The target is LolD, the ATP-binding subunit of a bacterial lipoprotein-releasing system.

Target sequence: MNNENIIEIHKLKKSYDKGKIKALNGIDLEIKKGEFVSIIGPSGSGKSTLLNMLGALDTADEGTINVAGVDLTKSRDLSQFRSKEIGFVFQLHNLIPNLTVLENVQIPMLETHLSSEKREERAMELLKSVQLEDKVNQRPTKLSGGQRQRVAIARALVNHPSIVLADEPTGSLDSKTGDIILDLLKDLHKKENVTLVMVTHEPYVANLAERSITVKDGKIIEEKINT

The site combines a loop running from Leu92 to Leu99, a helical patch around Ile107, and a neighbouring surface formed by Leu57, Phe88 and Phe90. The binder is a nanobody, numbered sequentially along its chain.

Starting nanobody: QVQLQESGGGLVQPGGSLRLSCAASGRLSSNSVPSWFRQAPGKEREFVAVAFGNGLITFYADSVQGRFTVSRDDAKNTVYLQMNSLKPEDTAVYYCAITEPTSKGDSTEYWGQGTQVTVSS

Here is the predicted structure of the unmutated complex.
């Protein structure tokens, strides 16, 4: 078997407040292309800091981190890396209320060379896949929380990312709606052949992934294969 | 309630630069989403820029791509729009908007009153 890792982290450390808060304290982690992995831990465990490192939303103090063939510790322009390789799903969806559903999904494509017509076609394709094609001209305020999260998932996938990073994607949803969103993420992970990394504090959500990584006090304390 | 106050507009020659500031009256969460819109006379308000991911994930309208940069400074509770290589077509009232998500999955949208930018020779 050759090297199929899409994420490689070695001895990763991150501190805040001049070293007083050791958010990551020696993380070693490998994730294979096309894997669905969950990162679970209590508040303050470092799980969100780890996701932020993977998305190039923060920089490490020590160690190495390679994501989708990019060394995040040595690269100088990470904005193109984020827009090209990473799809983000936020807990609070972060849709722009003054834009329509169709416009929100197109936002990540504004950095591409695609015509406005081709951006619209791609966004429509994804909105059909999340079953919101009948709502494309509506604003987020007319949608339920679950529908808004489906728009955010479509937005995360619009640029054909290698990796989707989801931060508590069902944390603001009731359990029934949350299960529908989790099923959608799982289906799209397979259909789009993307690597999915999901942060959660809920064990039942973590168990939906192929593999769960438990983080506590900035360290990985357990790894579990879910079957 | 958060109140937004824009500043930094004015008259500038084509090719010039301006930096707009948007000061918030209260502390904004790291999950807040600042954006900029503009409205030229007789036209509808249009999207200019947005910043997700605590200011690190940024996107721009086609008409300003490569010329404008949105940023935030959490210590000053301020959002910026750096505008370079300005064109007469950039003449508009510029509005800062900040979307503050709530724990219930809703969001609150705050708007400033706008600042005039005029680009003419």
């Amino acid at each position: 078997m050759n090297n199929e890792n899409i994420i490689e982290i070695h001895k990763l450390k991150k501190s805040y407040d001049k070293g007083k808060i050791k958010a990551l304290n020696g993380i070693d982690l490998e994730i294979k292309k096309g894997e669905f992995v969950s990162i679970i831990g209590p508040s303050g465990s470092g799980k969100s800091t780890l996701l932020n490192m993977l998305g190039a939303l923060d920089t490490a103090d020590e160690g190495t981190i390679n994501v989708a063939g990019v060394d995040l510790t040595k690269s100088r322009d990470l904005s193109q890396f984020r827009s090209k390789e990473i799809g983000f799903v936020f807990q609070l969806h972060n849709l722009i209320p003054n834009l329509t559903v169709l416009e929100n999904v197109q936002i990540p494509m504004l950095e591409t060379h695609l015509s406005s017509e081709k951006r619209e076609e791609r966004a429509m394709e994804l909105l059909k896949s999340v079953q919101l094609e009948d709502k494309v001209n509506q604003r987020p305020t007319k949608l339920s929380g679950g529908q808004r999260q489906r728009v955010a998932i479509a937005r995360a996938l619009v640029n054909h990312p290698s990796i989707v990073l989801a931060d508590e994607p069902t944390g603001s949803l009731d359990s029934k709606t949350g299960d529908i969103i989790l099923d959608l993420l799982k289906d799209l992970h397979k259909k789009e052949n993307v690597t999915l990394v999901m942060v959660t504090h809920e064990p039942y959500v973590a168990n939906l992934a192929e593999r769960s990584i438990t983080v506590k006090d900035g360290k990985i304390i357990e790894e579990k294969i879910n079957t | 309630q958060v109140q937004l106050q824009e500043s930094g507009g004015g008259l500038v020659q084509p090719g010039g630069s301006l930096r707009l500031s948007c000061a918030a009256s209260g502390r904004l969460s790291s999950n807040s989403v600042p954006s900029w819109f503009r409205q030229a006379p007789g036209k509808e308000r249009e999207f200019v820029a947005v910043a997700f991911g605590n200011g690190l994930i940024t996107f721009y309208a086609d008409s300003v791509q490569g010329r404008f940069t949105v940023s935030r400074d959490d210590a000053k509770n301020t959002v910026y729009l750096q505008m370079n290589s300005l064109k007469p077509e950039d003449t508009a009232v510029y509005y800062c908007a900040i979307t503050e998500p709530t724990s219930k999955g809703d969001s609150t949208e705050y708007w400033g009153q706008g600042t005039q930018v005029t680009v003419s020779s």

Nothing here is measured: every structure and outcome comes from computational prediction. Each trial edits the reference, the best nanobody so far.

## Trial 1

Problem: Before we order V33I/L56G, does it hurt binding?

Solution: No, it is predicted to be essentially neutral, and the reference stays. In CDR1, Ile33 meets target Asn94 as valine does. In CDR2, Gly56 gives up contact with target Leu57 but keeps the hydrogen bond to target Arg82, which uses the binder's backbone.

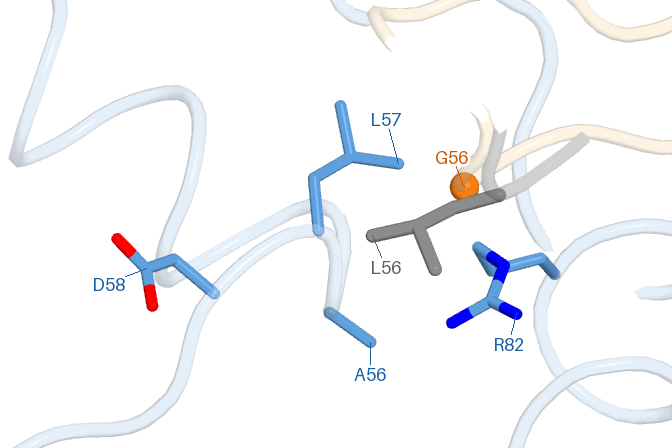
L56G beside target Leu57 and Arg82, with the old side chain gray, the new orange and target residues blue. Dashes in these pictures mark polar contacts in a single prediction; the discussion ignores those that don't recur across predictions.

## Trial 2

Problem: Can we order F59P/S107N without worrying about losing binding?

Solution: No, predicted binding drops sharply, so we discard both. CDR2's Phe59 covers target Ile107, Pro108 and Glu111, whereas proline reaches Ile107 and Leu110. CDR3's Asn107 only grazes the target loop. Losing the broad aromatic ring is the likelier cause.

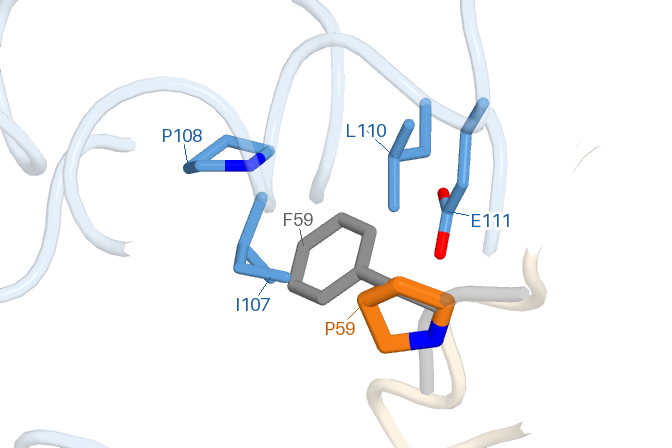
F59P with target Ile107, Pro108, Leu110 and Glu111.

## Trial 3

Problem: What does F52M/G53Y/G105N/E109K do to the strength of the complex?

Solution: It greatly weakens the modelled complex and is dropped. Met52 loses phenylalanine's contact with target Ile96, and Asn105 loses glycine's backbone hydrogen bonds to target His93 and Arg148. Tyr53 and Lys109 add hydrogen bonds to target Asp167 and Asn98, respectively, but new bonds do not guarantee a better design.

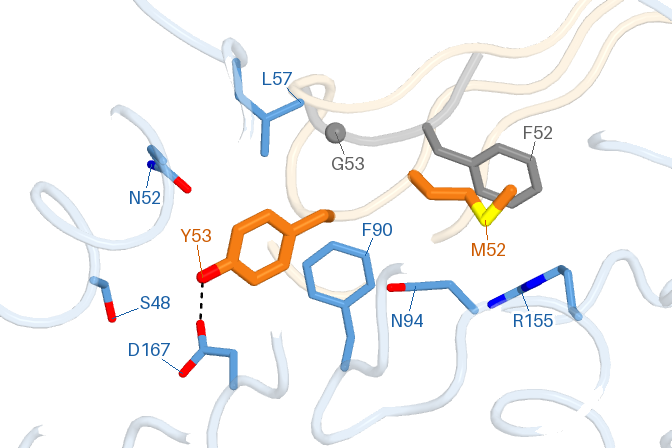
F52M/G53Y with target Leu57, Phe90, Asn94, Arg155 and Asp167.

## Trial 4

Problem: Your call on T58I/S103A: keep, cut, or indifferent?

Solution: Indifferent; predicted binding is flat, and the reference stands. Before and after, position 58 only brushes target Glu111, and position 103 target Ser172. Ala103 also grazes target Leu92. Such marginal contacts probably contribute little.

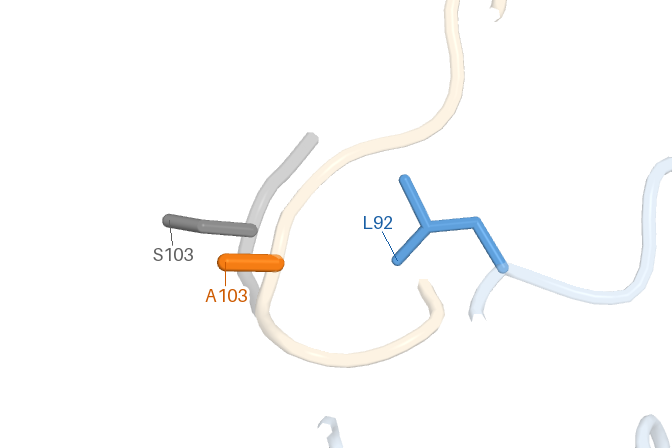
S103A near target Leu92.

## Trial 5

Problem: Before V33M/E109D goes on the order sheet, does it hurt binding?

Solution: No, it is predicted to help, and it becomes the reference. Val33 rests on target Asn94, while the longer, flexible methionine also reaches Leu95 and Ile96. Asp109 meets target Pro97 as glutamate does, and the backbone of binder Asn31 gains a hydrogen bond to target Asn94. Methionine's reach is a plausible explanation, though neither edit is tested alone.

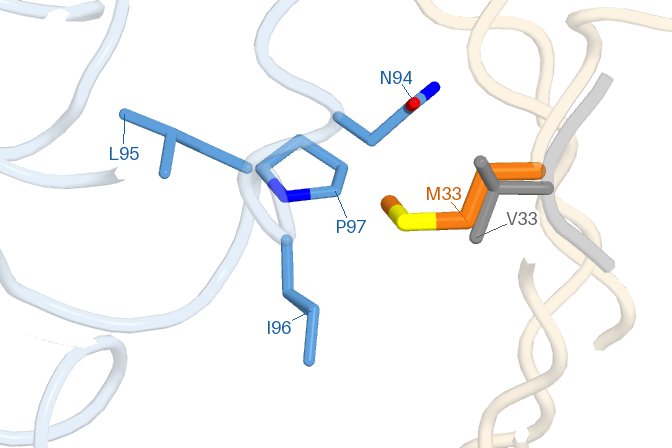
V33M against target Asn94, Leu95, Ile96 and Pro97.

## Trial 6

Problem: Can we order G53V without risking binding?

Solution: Yes, binding is expected to hold steady, so the reference is unchanged. Valine presses on target Leu57 and Phe90, which glycine only skims. However, binder Ile57 loses Phe90, and binder Phe52 loses target Arg155. The gains and losses may cancel.

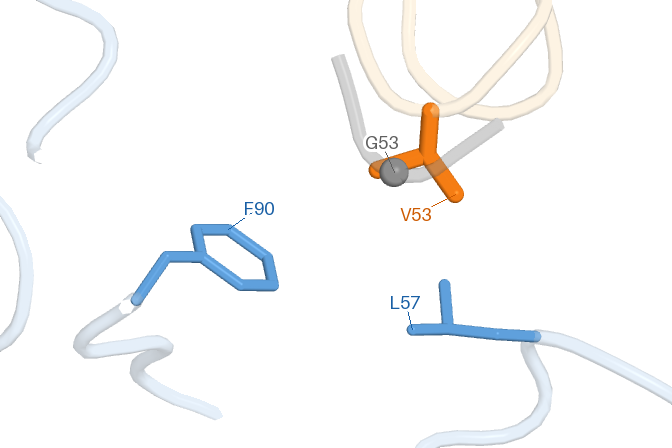
G53V with target Leu57 and Phe90.

## Trial 7

Problem: What does F59D/T99V do to the strength of the complex?

Solution: It weakens it severely in the prediction, and we discard it. No reliable binding arrangement emerges, so the new contacts are unknown. CDR3's Thr99 has little contact to lose, but Phe59 covers a largely hydrophobic target patch edged by Glu111. A short, negative aspartate probably suits that surface poorly.

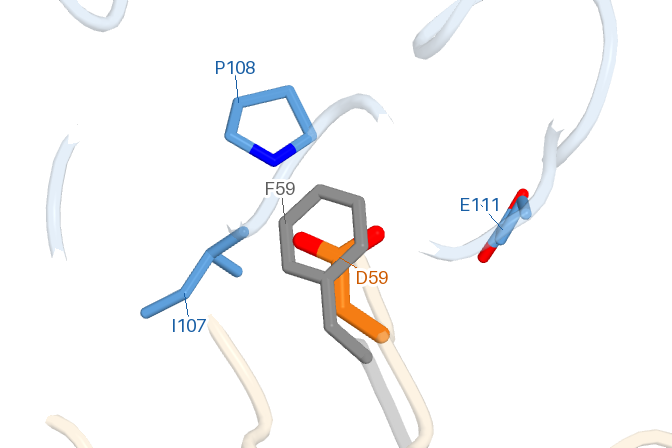
F59D with target Ile107, Pro108 and Glu111.

## Trial 8

Problem: Keep, cut, or indifferent on G105Y?

Solution: Indifferent; computed binding barely moves, and the reference remains. Here CDR3's Gly105 makes only light contacts, including target His93 and Arg148. Tyrosine settles against target Ser172 and Leu173, while binder Asn31 loses its hydrogen bond. There seems to be room for a ring, but no net reward.

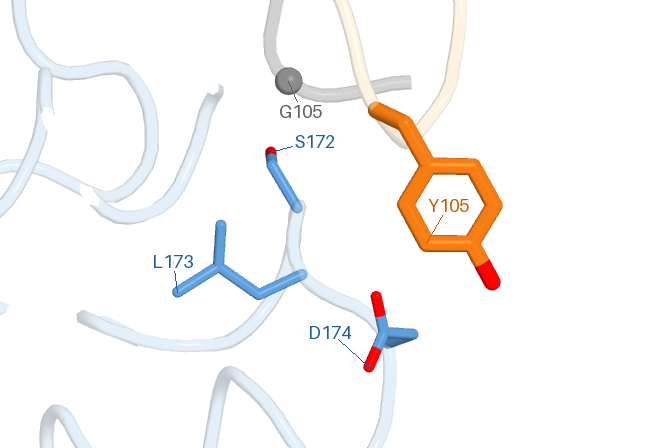
G105Y with target Ser172, Leu173 and Asp174.

## Trial 9

Problem: Before we order N31I/S103L/K104R/D106S, does it hurt binding?

Solution: Yes, predicted binding suffers badly, and all four are dropped. Ile31 keeps contact with target Leu92 but loses the backbone hydrogen bond to Asn94. The CDR3 positions touch the target faintly at most, though Ser106 removes a negative charge near target Arg148. That hydrogen bond also vanishes in neutral trials, so the contacts do not explain so large a loss.

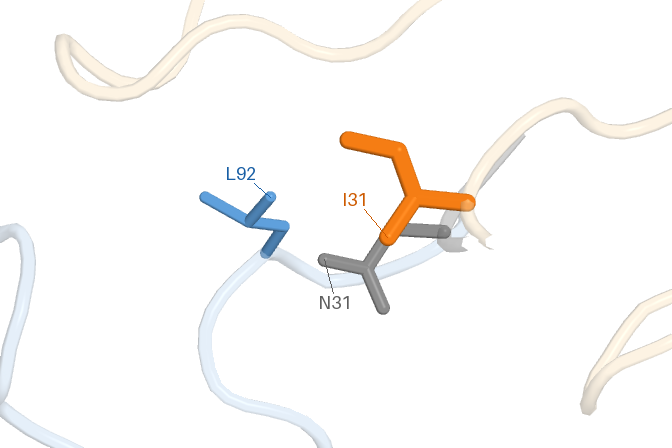
N31I beside target Leu92.

## Trial 10

Problem: Can we order L56Y without worrying about binding?

Solution: Yes, predicted binding holds steady, and we stay with the reference. Tyrosine preserves leucine's contact with target Leu57 and the backbone hydrogen bond to Arg82, and also leans on that arginine. With glycine tolerated too, side-chain size seems to matter little here.

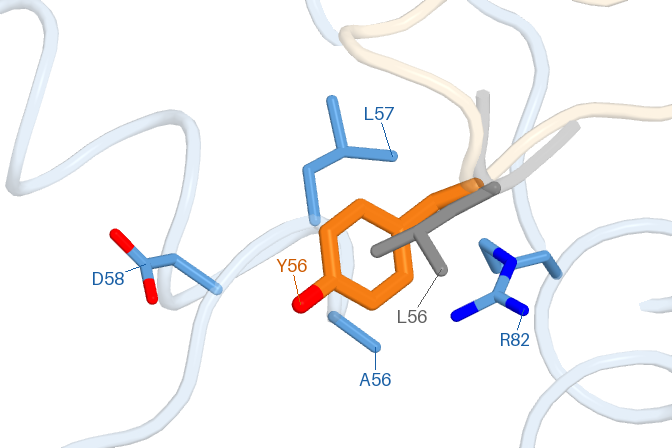
L56Y with target Leu57 and Arg82.

## Trial 11

Problem: What does F52Y do to the strength of the complex?

Solution: It strengthens the modelled complex, giving a new reference. The CDR2 ring trades target Arg155 for Phe90 and Asn94, while binder Met33 lets go of target Leu95. This single edit earns the credit. Tyrosine may suit a spot with both aromatic and polar neighbours, although no new hydrogen bond appears.

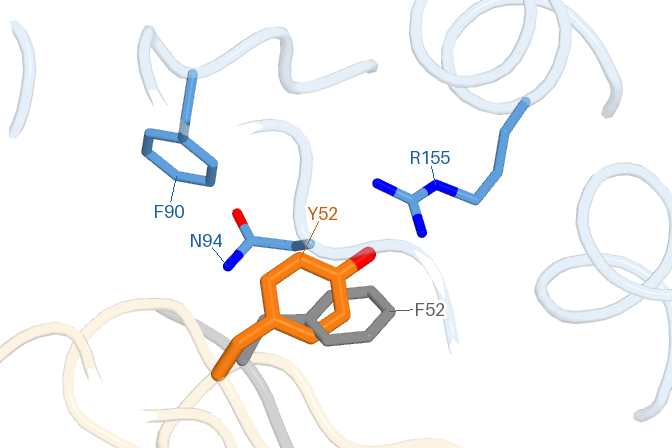
F52Y with target Phe90, Asn94 and Arg155.

## Trial 12

Problem: Your call on G53A/L56A/S103I/T108L: keep, cut, or indifferent?

Solution: Keep; predicted binding improves, and all four enter the reference. Ala53 still only skims target Leu57 and Phe90, and Ala56 retains leucine's contacts. Ile103 grazes target Ser172, while Leu108 has no lasting target contact. Binder Thr99 regains contact with target Pro97, but these small shifts do not clearly explain the gain.

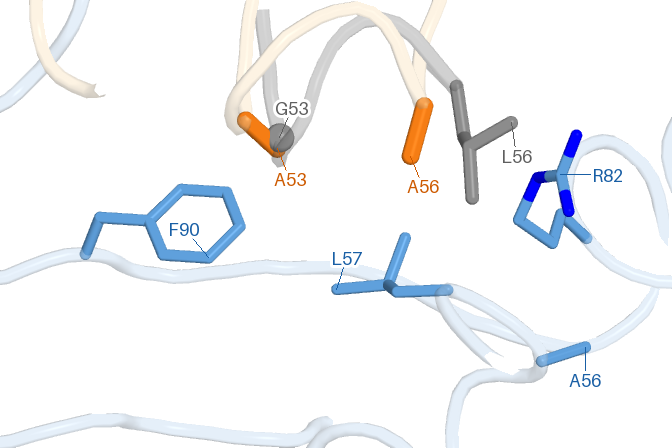
L56A/G53A with target Leu57, Arg82 and Phe90.

## Trial 13

Problem: Before we order F59Y/P101T, does it hurt binding?

Solution: No, the prediction is essentially neutral, and neither edit is adopted. Tyr59 keeps target Ile107 and Pro108 and adds Glu111. CDR3's Thr101 keeps target Leu92 and adds His93, while binder Phe47 and Ile57 each lose some packing. Retaining an aromatic ring probably explains the tolerance at 59.

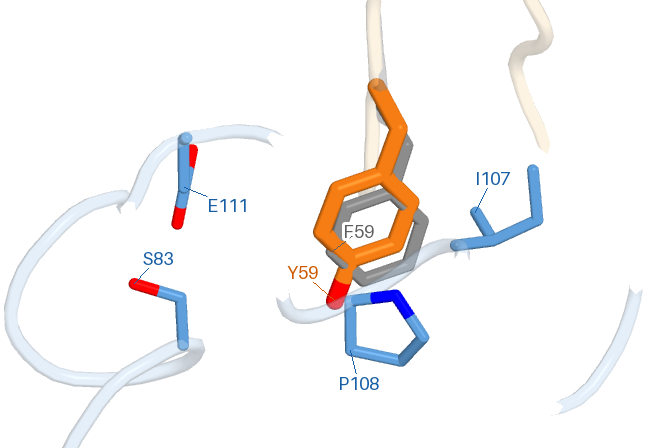
F59Y with target Ile107, Pro108 and Glu111.

## Trial 14

Problem: Can we order N31F/I57M/P101S/S107Y without risking binding?

Solution: No, binding is predicted to drop, so the reference stays. Phe31 keeps target Leu92, but Ser101 loosens proline's hold on it. Met57 and binder Tyr52 both lose target Phe90. Tyr107 makes broad new contact and hydrogen-bonds to target His93, yet the lost hydrophobic packing may outweigh this.

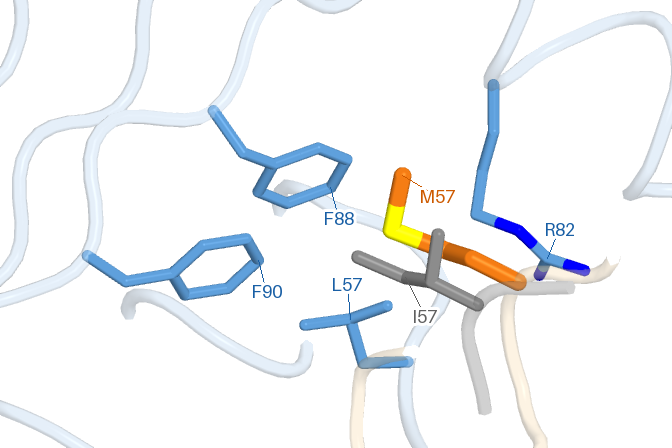
I57M with target Leu57, Phe88 and Phe90.

## Trial 15

Problem: What does Y52N/I57S/F59L/T99N do to the strength of the complex?

Solution: It weakens the predicted complex drastically, leaving no trustworthy arrangement, and is discarded. The edits remove the CDR2 side chains covering target Leu57, Phe88, Phe90, Ile107 and Pro108, and replace the threonine on target Pro97. Smaller, mostly polar substitutes probably cannot cover this greasy surface, though no single edit can be blamed.

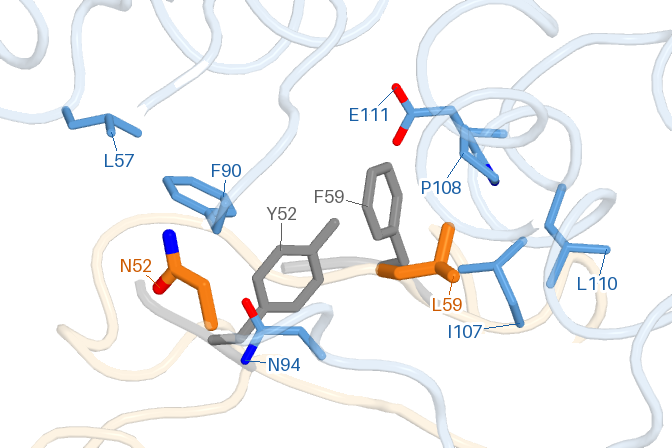
F59L/Y52N laid onto the earlier design's pose, with target Phe90, Asn94, Ile107 and Pro108.

## The resulting design

The best design comes from trial 12 and carries V33M/F52Y/G53A/L56A/S103I/T108L/E109D. It is predicted to bind far better than the start, with a confidently modelled interface.

Final nanobody: QVQLQESGGGLVQPGGSLRLSCAASGRLSSNSMPSWFRQAPGKEREFVAVAYANGAITFYADSVQGRFTVSRDDAKNTVYLQMNSLKPEDTAVYYCAITEPTIKGDSLDYWGQGTQVTVSS

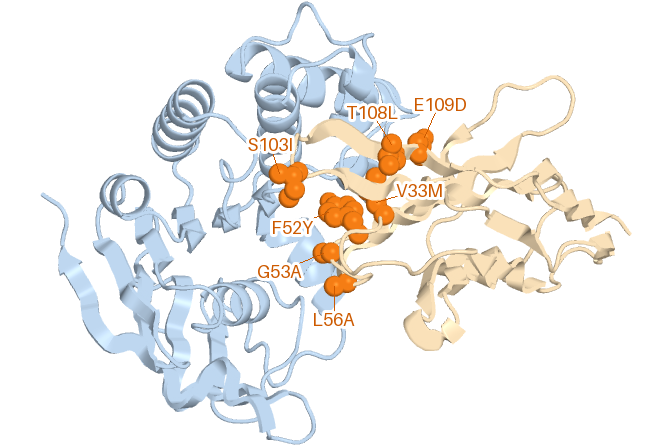
The final complex, target pale blue and binder pale orange, with side chains that differ from the start as orange spheres.

## What the target wants

The predictions favor hydrophobic coverage from CDR2: tyrosine at 52 against target Phe90 and Asn94, isoleucine at 57 against target Leu57, Phe88 and Phe90, and an aromatic ring at 59 against target Ile107 and Pro108. Binder position 56 supplies a backbone hydrogen bond to target Arg82 and accepts small or large side chains.

Along the target's Leu92 to Leu99 loop, they favor methionine at binder 33, introduced together with aspartate at 109. Framework Phe37, Phe47 and Trp111 also cover this loop, and binder Asp62 and Asp106 form salt bridges with target Arg119 and Arg148, respectively. None of these five is edited alone, so their individual worth is untested.

The predictions argue against giving up the rings at binder 52 and 59: every variant that does so fares far worse, though always alongside other edits. Extra bulk at binder 53, 56 or 105 brings no predicted gain by itself, and new contacts seem a poor trade for established hydrophobic packing.